# Minibinder variants against a ProQ/FinO domain-containing protein

Target, a ProQ/FinO domain-containing protein from Candidatus Competibacteraceae bacterium: MAKHNLQLNRRQAAYRQLYTAFPQAFPLDDANLRPLTRTARDDLRIWLAAQAVEPRTAQILLGALQQHCSRRTYQQVVANGGMRVNLHGEPVEPVTPEGQAHAQARVDRILAARAAKVTPPPKVKIPPPVKMPPAPKMPTVIVKKRRRVVLPKP

Starting binder: SEEEEFEIFMLAYFYYLGTGNEEQFVNFLLENPSLQKFVDEMIEESDNDDEMFFMESVRERLKNQ

Predicted starting complex, target first:
Amino acid sequence: MAKHNLQLNRRQAAYRQLYTAFPQAFPLDDANLRPLTRTARDDLRIWLAAQAVEPRTAQILLGALQQHCSRRTYQQVVANGGMRVNLHGEPVEPVTPEGQAHAQARVDRILAARAAKVTPPPKVKIPPPVKMPPAPKMPTVIVKKRRRVVLPKP
Amino acid sequence: SEEEEFEIFMLAYFYYLGTGNEEQFVNFLLENPSLQKFVDEMIEESDNDDEMFFMESVRERLKNQ
């Protein structure tokens, strides 16, 4: 579906770092996607702190997790149900019927918006602006105790 | 290259998602005009309605600069 750059959202360096650290939670092949625990963001934050990851890099990785979980393909997996897994790929709890319904509604909104090429209803969760220094010329993506961001390709 | 530029754009966007700092993301794009083309591409290509709507907001802010 995404035709620009062929591998638009799942091959960025930040996502590949998530895959490298937790390959069972963040697969490179969408056929292997599984719903994550509802605590996955907090679990990742704790792990990044324990690894002494540079704070800017940690925020980038948390952002990549958020973007991953917002993809239509991921939401479709949640809507199909099954077991939510932790960062190690271990089943923890089922997707509740409420969780399935919520994910399905989101999938439906995404598909409708793409088909119509119209702006979605104004339910976008854009945080208000905050005063922060202009952050990056680009954070160096370094994990002090762990290693390597690997770009798969072009 | 365009692929390297897109990686930089996505890193900035992920930083925004992690921090919630939209103003910082917009200022980054103002400082790096060659990256602004990816705003339109994300609006057209994203598989995520929150992302499409957010990028439309960013585009409007860039126009007002």
């Amino acid at each position: 579906m995404a035709k620009h750059n062929l591998q638009l959202n799942r091959r960025q360096a930040a996502y590949r770092q998530l895959y490298t650290a937790f390959p069972q939670a963040f697969p490179l092949d969408d056929a292997n996607l599984r719903p994550l625990t509802r605590t996955a963001r907090d679990d990742l934050r704790i792990w990044l702190a324990a690894q002494a990851v540079e704070p800017r890099t940690a925020q980038i990785l948390l952002g990549a997790l958020q973007q991953h979980c917002s993809r239509r393909t991921y939401q479709q997996v949640v809507a199909n149900g099954g077991m939510r897994v932790n960062l190690h790929g271990e089943p923890v709890e089922p997707v509740t019927p409420e969780g399935q319904a919520h994910a399905q509604a989101r999938v439906d909104r995404i598909l409708a918006a793409r088909a119509a090429k119209v702006t979605p209803p104004p339910k976008v969760k854009i945080p208000p602006p905050v005063k922060m220094p202009p952050a990056p010329k680009m954070p160096t993506v370094i994990v002090k105790k762990r290693r390597r961001v690997v770009l798969p390709k072009p | 290259s365009e692929e390297e530029e897109f990686e930089i754009f996505m890193l900035a966007y992920f930083y925004y998602l992690g921090t919630g700092n939209e103003e910082q993301f917009v200022n980054f794009l103002l400082e790096n005009p060659s990256l602004q083309k990816f705003v339109d591409e994300m609006i057209e290509e994203s598989d995520n309605d929150d992302e499409m709507f957010f990028m439309e907001s960013v585009r409007e802010r860039l126009k007002n600069q």

All structures were computer models, and the effects on binding were predicted from them rather than measured.

## E3→T/F6→N/F38→A

E3→T/F6→N/F38→A ranked far worse than the starting design, the first baseline. In helix 1, E3 had lacked a steady contact and F6 had grazed target Q12, while F38 in helix 3 had brushed target H4. The variant could not be placed reliably, perhaps because losing aromatic bulk loosened its fold.

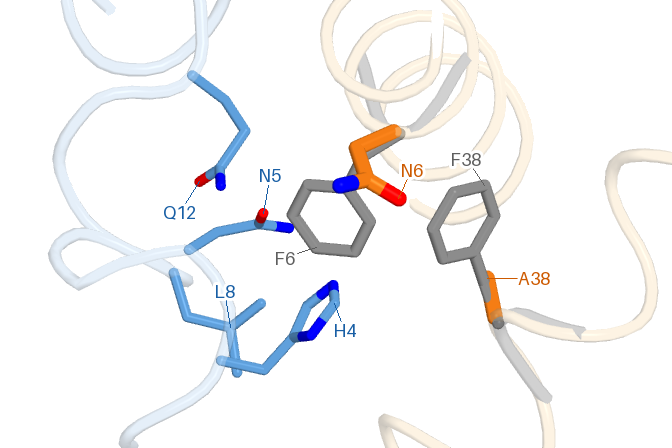
F6→N/F38→A overlaid on the baseline pose near target H4 and Q12, with old side chains gray, new ones orange and target residues blue. Here and below, any dashes link polar atoms that lie close in one sampled model; a bond that most other predictions lack is treated as absent in the text.

## N21→M/N48→Q/D50→W

The loop and helix 4 substitutions N21→M/N48→Q/D50→W gave a far poorer predicted binder. N21 had made no lasting contact, N48 had rested against target S70, and D50 had formed a salt bridge with target R106. Tryptophan cannot supply that charge, although no dependable pose emerged to show what happened.

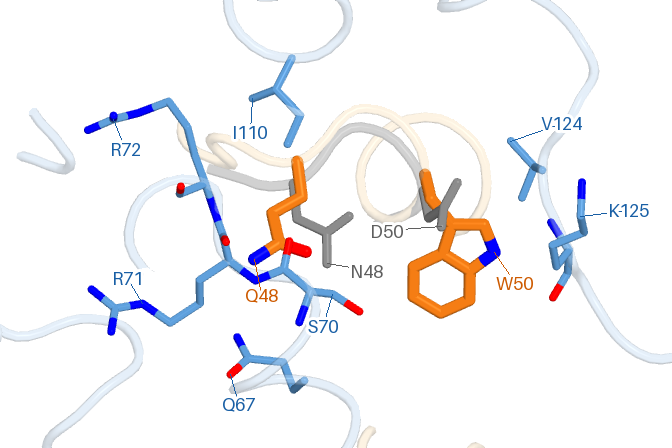
N48→Q/D50→W overlaid on the baseline pose near target Q67, S70 and I110.

## F14→K/D47→E/S57→Y

F14→K/D47→E/S57→Y was predicted to bind far worse. F14 in helix 1 had nestled among target Q12, A14, I60, G63, A64 and Q67, a largely nonpolar patch that would probably resist lysine. Loop residue D47 had hydrogen-bonded to target R72, backbone to backbone, while S57 in helix 4 had no steady partner. The new pose was uncertain.

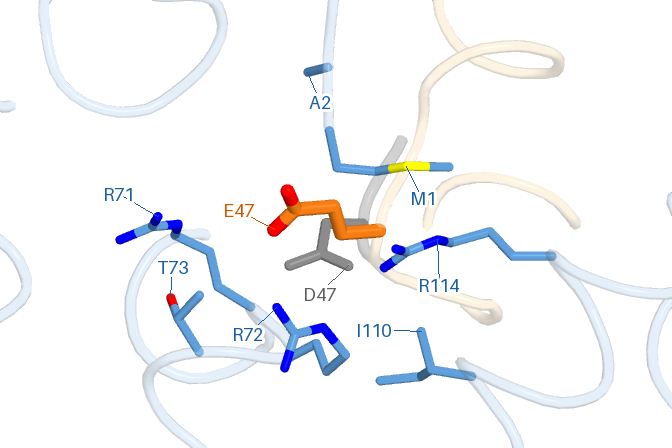
D47→E overlaid on the baseline pose near target R71, R72 and R114.

## N21→S/D49→E/F53→Y

With N21→S/D49→E/F53→Y, the design ranked worse. In helix 4, the longer E49 kept the aspartate's contacts with target R109 and I110, adding a salt bridge to R106 and a backbone bond to S70. Y53 grazed target R109, and position 21 stayed free. However, the binder shifted, parting I8 from target M138 and F14 from target Q12, which may have outweighed the gains.

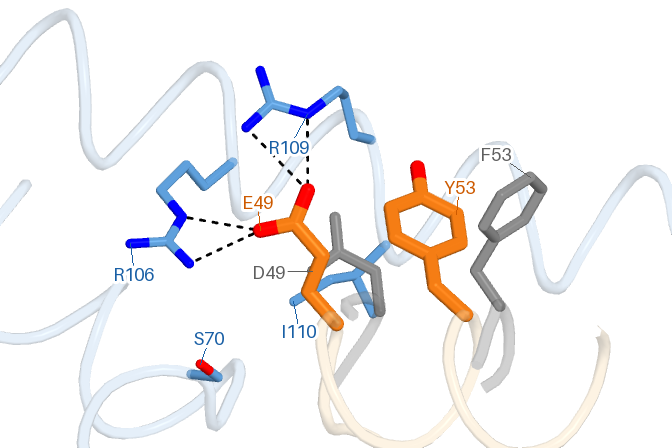
D49→E/F53→Y near target R106, R109 and I110, with the old binder overlaid on the new pose.

## I8→W/L17→Y/D49→Y

I8→W/L17→Y/D49→Y was a far poorer predicted binder. In helix 1, I8 had lain against target M138, and L17 against target G63, Q66 and Q67. Larger rings may have crowded these sites, and Y49 gave up the charge that paired with target R109. No reliable pose was available to check this.

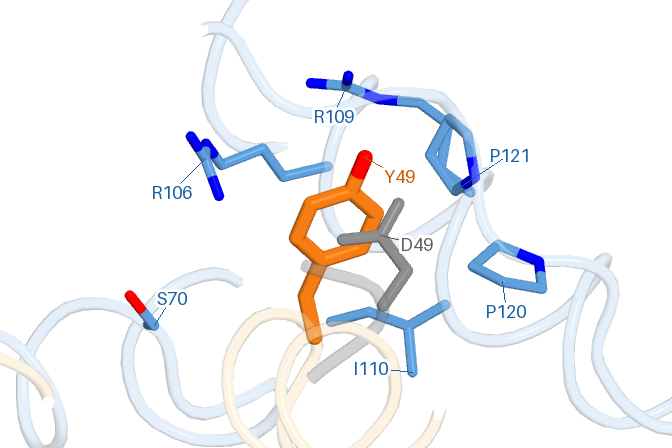
D49→Y near target R106, R109 and I110.

## G18→E/D47→W/E51→H

Predicted binding was far worse for G18→E/D47→W/E51→H. The backbones of G18 (helix 1) and D47 had hydrogen-bonded to target R41 and R72, respectively, and E51 (helix 4) had bonded to target Q67. Added bulk may have obstructed these close approaches, but the variant's placement was unresolved.

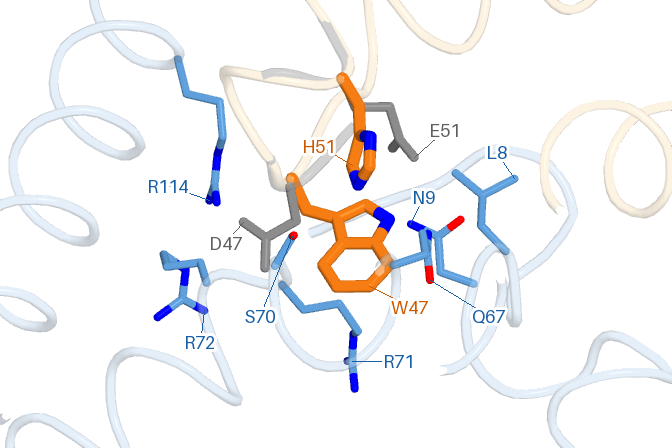
D47→W/E51→H overlaid on the baseline pose near target Q67, R71 and R72.

## Y13→N/Q24→R/E44→Q

Y13→N/Q24→R/E44→Q, in helices 1, 2 and 3, ranked far worse. Y13 had only skimmed target Q67, E44 had skimmed target K117, and Q24 had no steady partner. These faint contacts did not explain why the variant lacked a convincing pose.

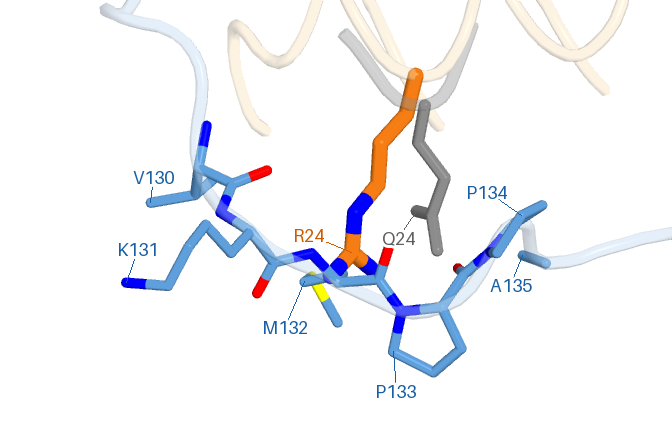
Q24→R overlaid on the baseline pose near target V130 to A135.

## I8→V/N21→D/R61→W

The I8→V/N21→D/R61→W variant was predicted to bind worse. V8 still met target M138, and D21 remained free. In helix 4, W61 gained nonpolar contacts with V124, P127 and P128 in the target's proline-rich tail. The pose moved and binder F14 again left target Q12, so the tail contacts may have come at a cost.

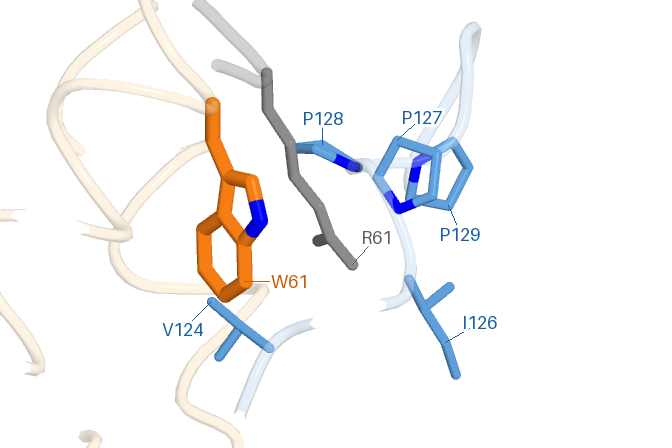
R61→W near target V124, P127 and P128.

## G18→A/N21→D/N48→S

G18→A/N21→D/N48→S ranked better and became the baseline. In a shifted pose, A18 traded glycine's backbone bond to target R41 for packing against Q59, and D21 reached target V130. S48 stayed against target S70 and added a hydrogen bond to it. A helix-favoring methyl group and a short polar side chain plausibly suited these close quarters, though neither was tested alone.

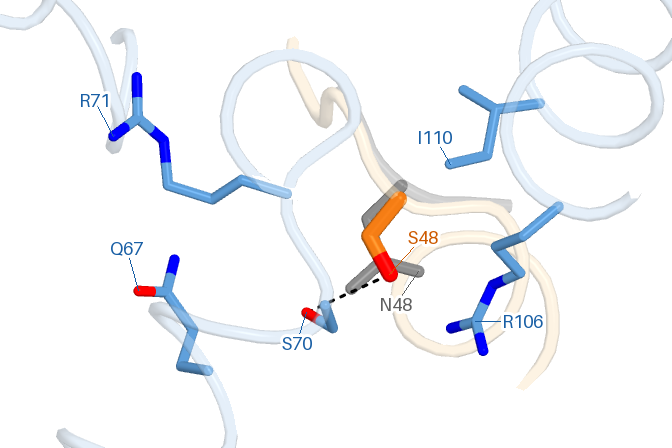
N48→S near target Q67, S70 and R71.

## F38→M/E44→K/E56→I

F38→M/E44→K/E56→I made a poorer predicted binder than the new baseline. M38 lost the ring's contact with target H4, and K44 only brushed target K117, to which E44 had made a backbone hydrogen bond. Position 56 in helix 4 had no steady contact either way. The shifted pose brought binder F6 against target Q12 and bonded binder D47 to target T73, apparently without making up the losses.

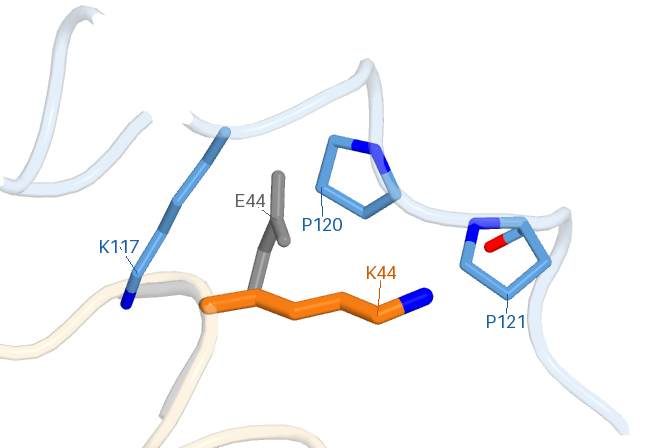
E44→K near target K117, with the old binder overlaid on the new pose.

## L11→N/N27→S/E44→K

L11→N/N27→S/E44→K was a better predicted binder and was carried forward as the baseline. As the pose shifted, N11 in helix 1 kept leucine's contact with target I60 but not M138. Position 27 in helix 2 stayed unengaged, and K44 lost the backbone bond to target K117. These contacts did not explain the gain, and E44→K had also appeared in the preceding, poorer variant.

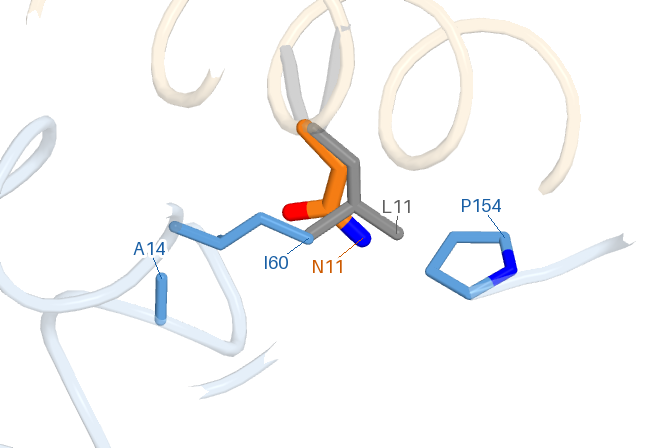
L11→N near target A14 and I60, with the old binder overlaid on the new pose.

## A18→G/D21→N/S27→N

Restoring starting residues with A18→G/D21→N/S27→N ranked far worse. G18 only skimmed target R41, Q59, G63 and Q66, whereas alanine had sat against Q59. N21 grazed target P134, though D21 had no steady partner in this baseline, and position 27 stayed free. The pose shifted and binder E7 lost its packing against target Q12. This supported keeping the reverted residues as a group, without isolating alanine's role.

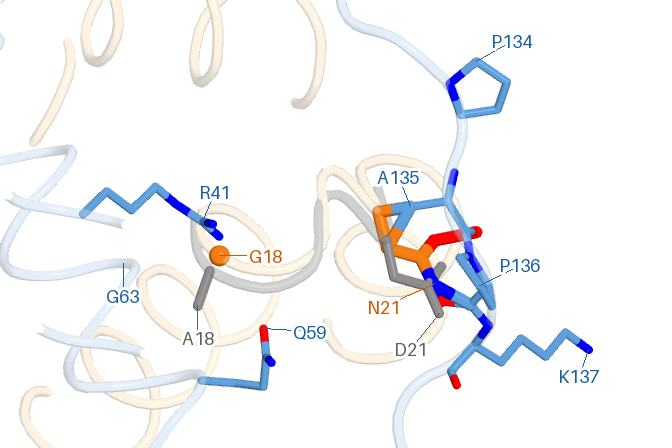
A18→G/D21→N near target R41, Q59 and P134, with the old binder overlaid on the new pose.

## A18→I/D47→K/E56→Q

A18→I/D47→K/E56→Q was predicted to bind far worse. In this baseline, D47 and E56 formed salt bridges with target R71 and K117, respectively. Lysine reversed one charge and glutamine removed the other, while branched I18 may have been too large beside target Q59. Without a trustworthy pose, these remained inferences.

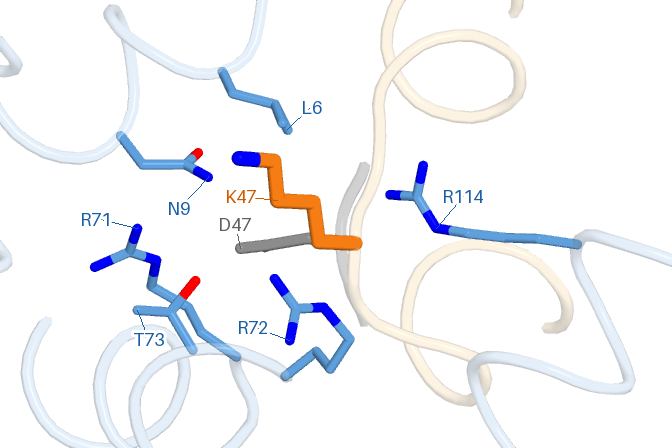
D47→K overlaid on the baseline pose near target R71, R72 and R114.

## T19→L/D50→G/E56→P

A far poorer predicted binder resulted from T19→L/D50→G/E56→P. In helix 1, L19 only grazed target Q59, against which threonine had rested. G50 lost salt bridges to target R106 and R109, and P56 lost the one to K117. Glycine and proline may also have destabilized helix 4. In the altered pose, binder A18 gained a backbone bond to target R41, but binder E7 and M10 left target Q12, and E7 lost its bond to A13.

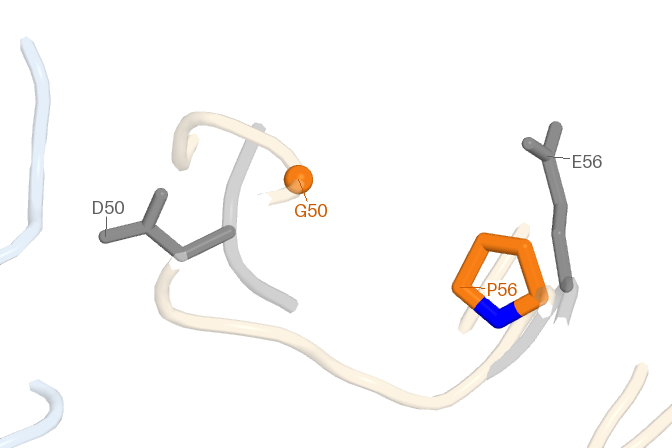
D50→G/E56→P, with the old binder overlaid on the new pose and no target residue close enough to draw.

## E31→V/S46→T/D47→H

E31→V/S46→T/D47→H ranked far worse. E31 in helix 2 had no steady partner, but the backbone of loop residue S46 had bonded to target R114. Branching at position 46 and the loss of D47's charge beside target R71 may have unsettled this loop, though the new placement was unclear.

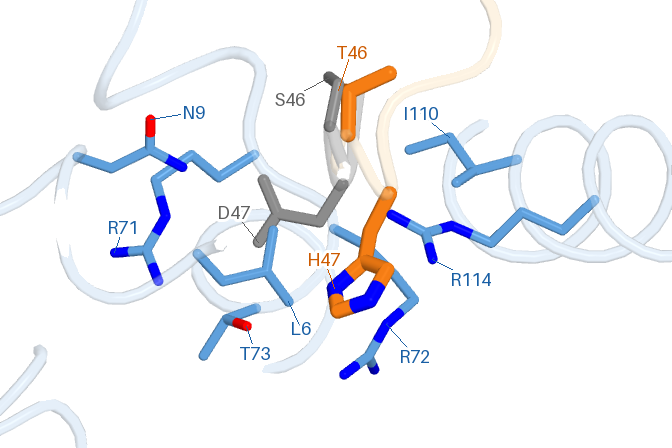
S46→T/D47→H overlaid on the baseline pose near target R71, R72 and R114.

## E41→A/S46→P/D47→E

E41→A/S46→P/D47→E was predicted to bind worse. A41 in helix 3 lost contact with target H4, and P46 lost the backbone bond to target R114. E47 kept its charge but made only glancing contacts, losing the bonds to target R71 and R72. Proline's rigidity or glutamate's length may have displaced the loop. The binder shifted, meeting target R10 and L62 while its E7 and M10 left target Q12.

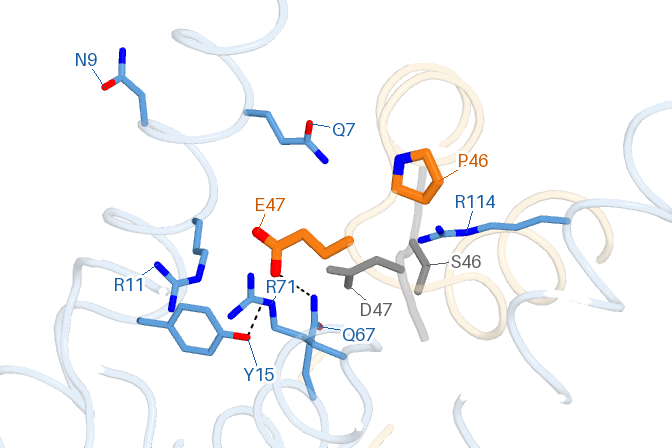
S46→P/D47→E near target Q7, R11, R71 and R114.

## What the predictions favored

The best design carried L11→N/G18→A/N21→D/N27→S/E44→K/N48→S. It ranked far better than the start and had a confidently modelled interface.

Final binder: SEEEEFEIFMNAYFYYLATGDEEQFVSFLLENPSLQKFVDEMIKESDSDDEMFFMESVRERLKNQ

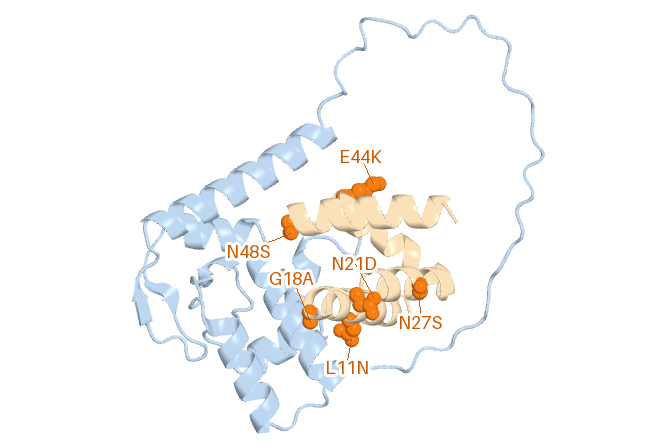
The final complex, with the target pale blue, the binder pale orange and side chains that differ from the start shown as orange spheres.

Because substitutions always came in groups, preferences at single positions remained tentative. In binder helix 1, the predictions favored aromatic F14 on the target patch around I60, G63 and A64, aliphatic L17 beside it, and compact A18 and T19 against target Q59. Binder E7 and M10 held the edge at target Q12, and F38 and E41 in helix 3 covered target H4.

The target's basic surface favored acidic partners: binder D47 for R71, D49 and D50 for R109 and R106, and E56 for K117. Short serines at binder positions 46 and 48 bonded to target R114 (through the serine backbone) and S70, while binder E51 bonded to target Q67.

The predictions argued against replacing D47, even with glutamate, removing the acidic charges of helix 4, placing a charge at position 14 or adding bulk at 17 and 18. Extra contacts elsewhere did not rescue variants in which helix 1 lost packing against target Q12.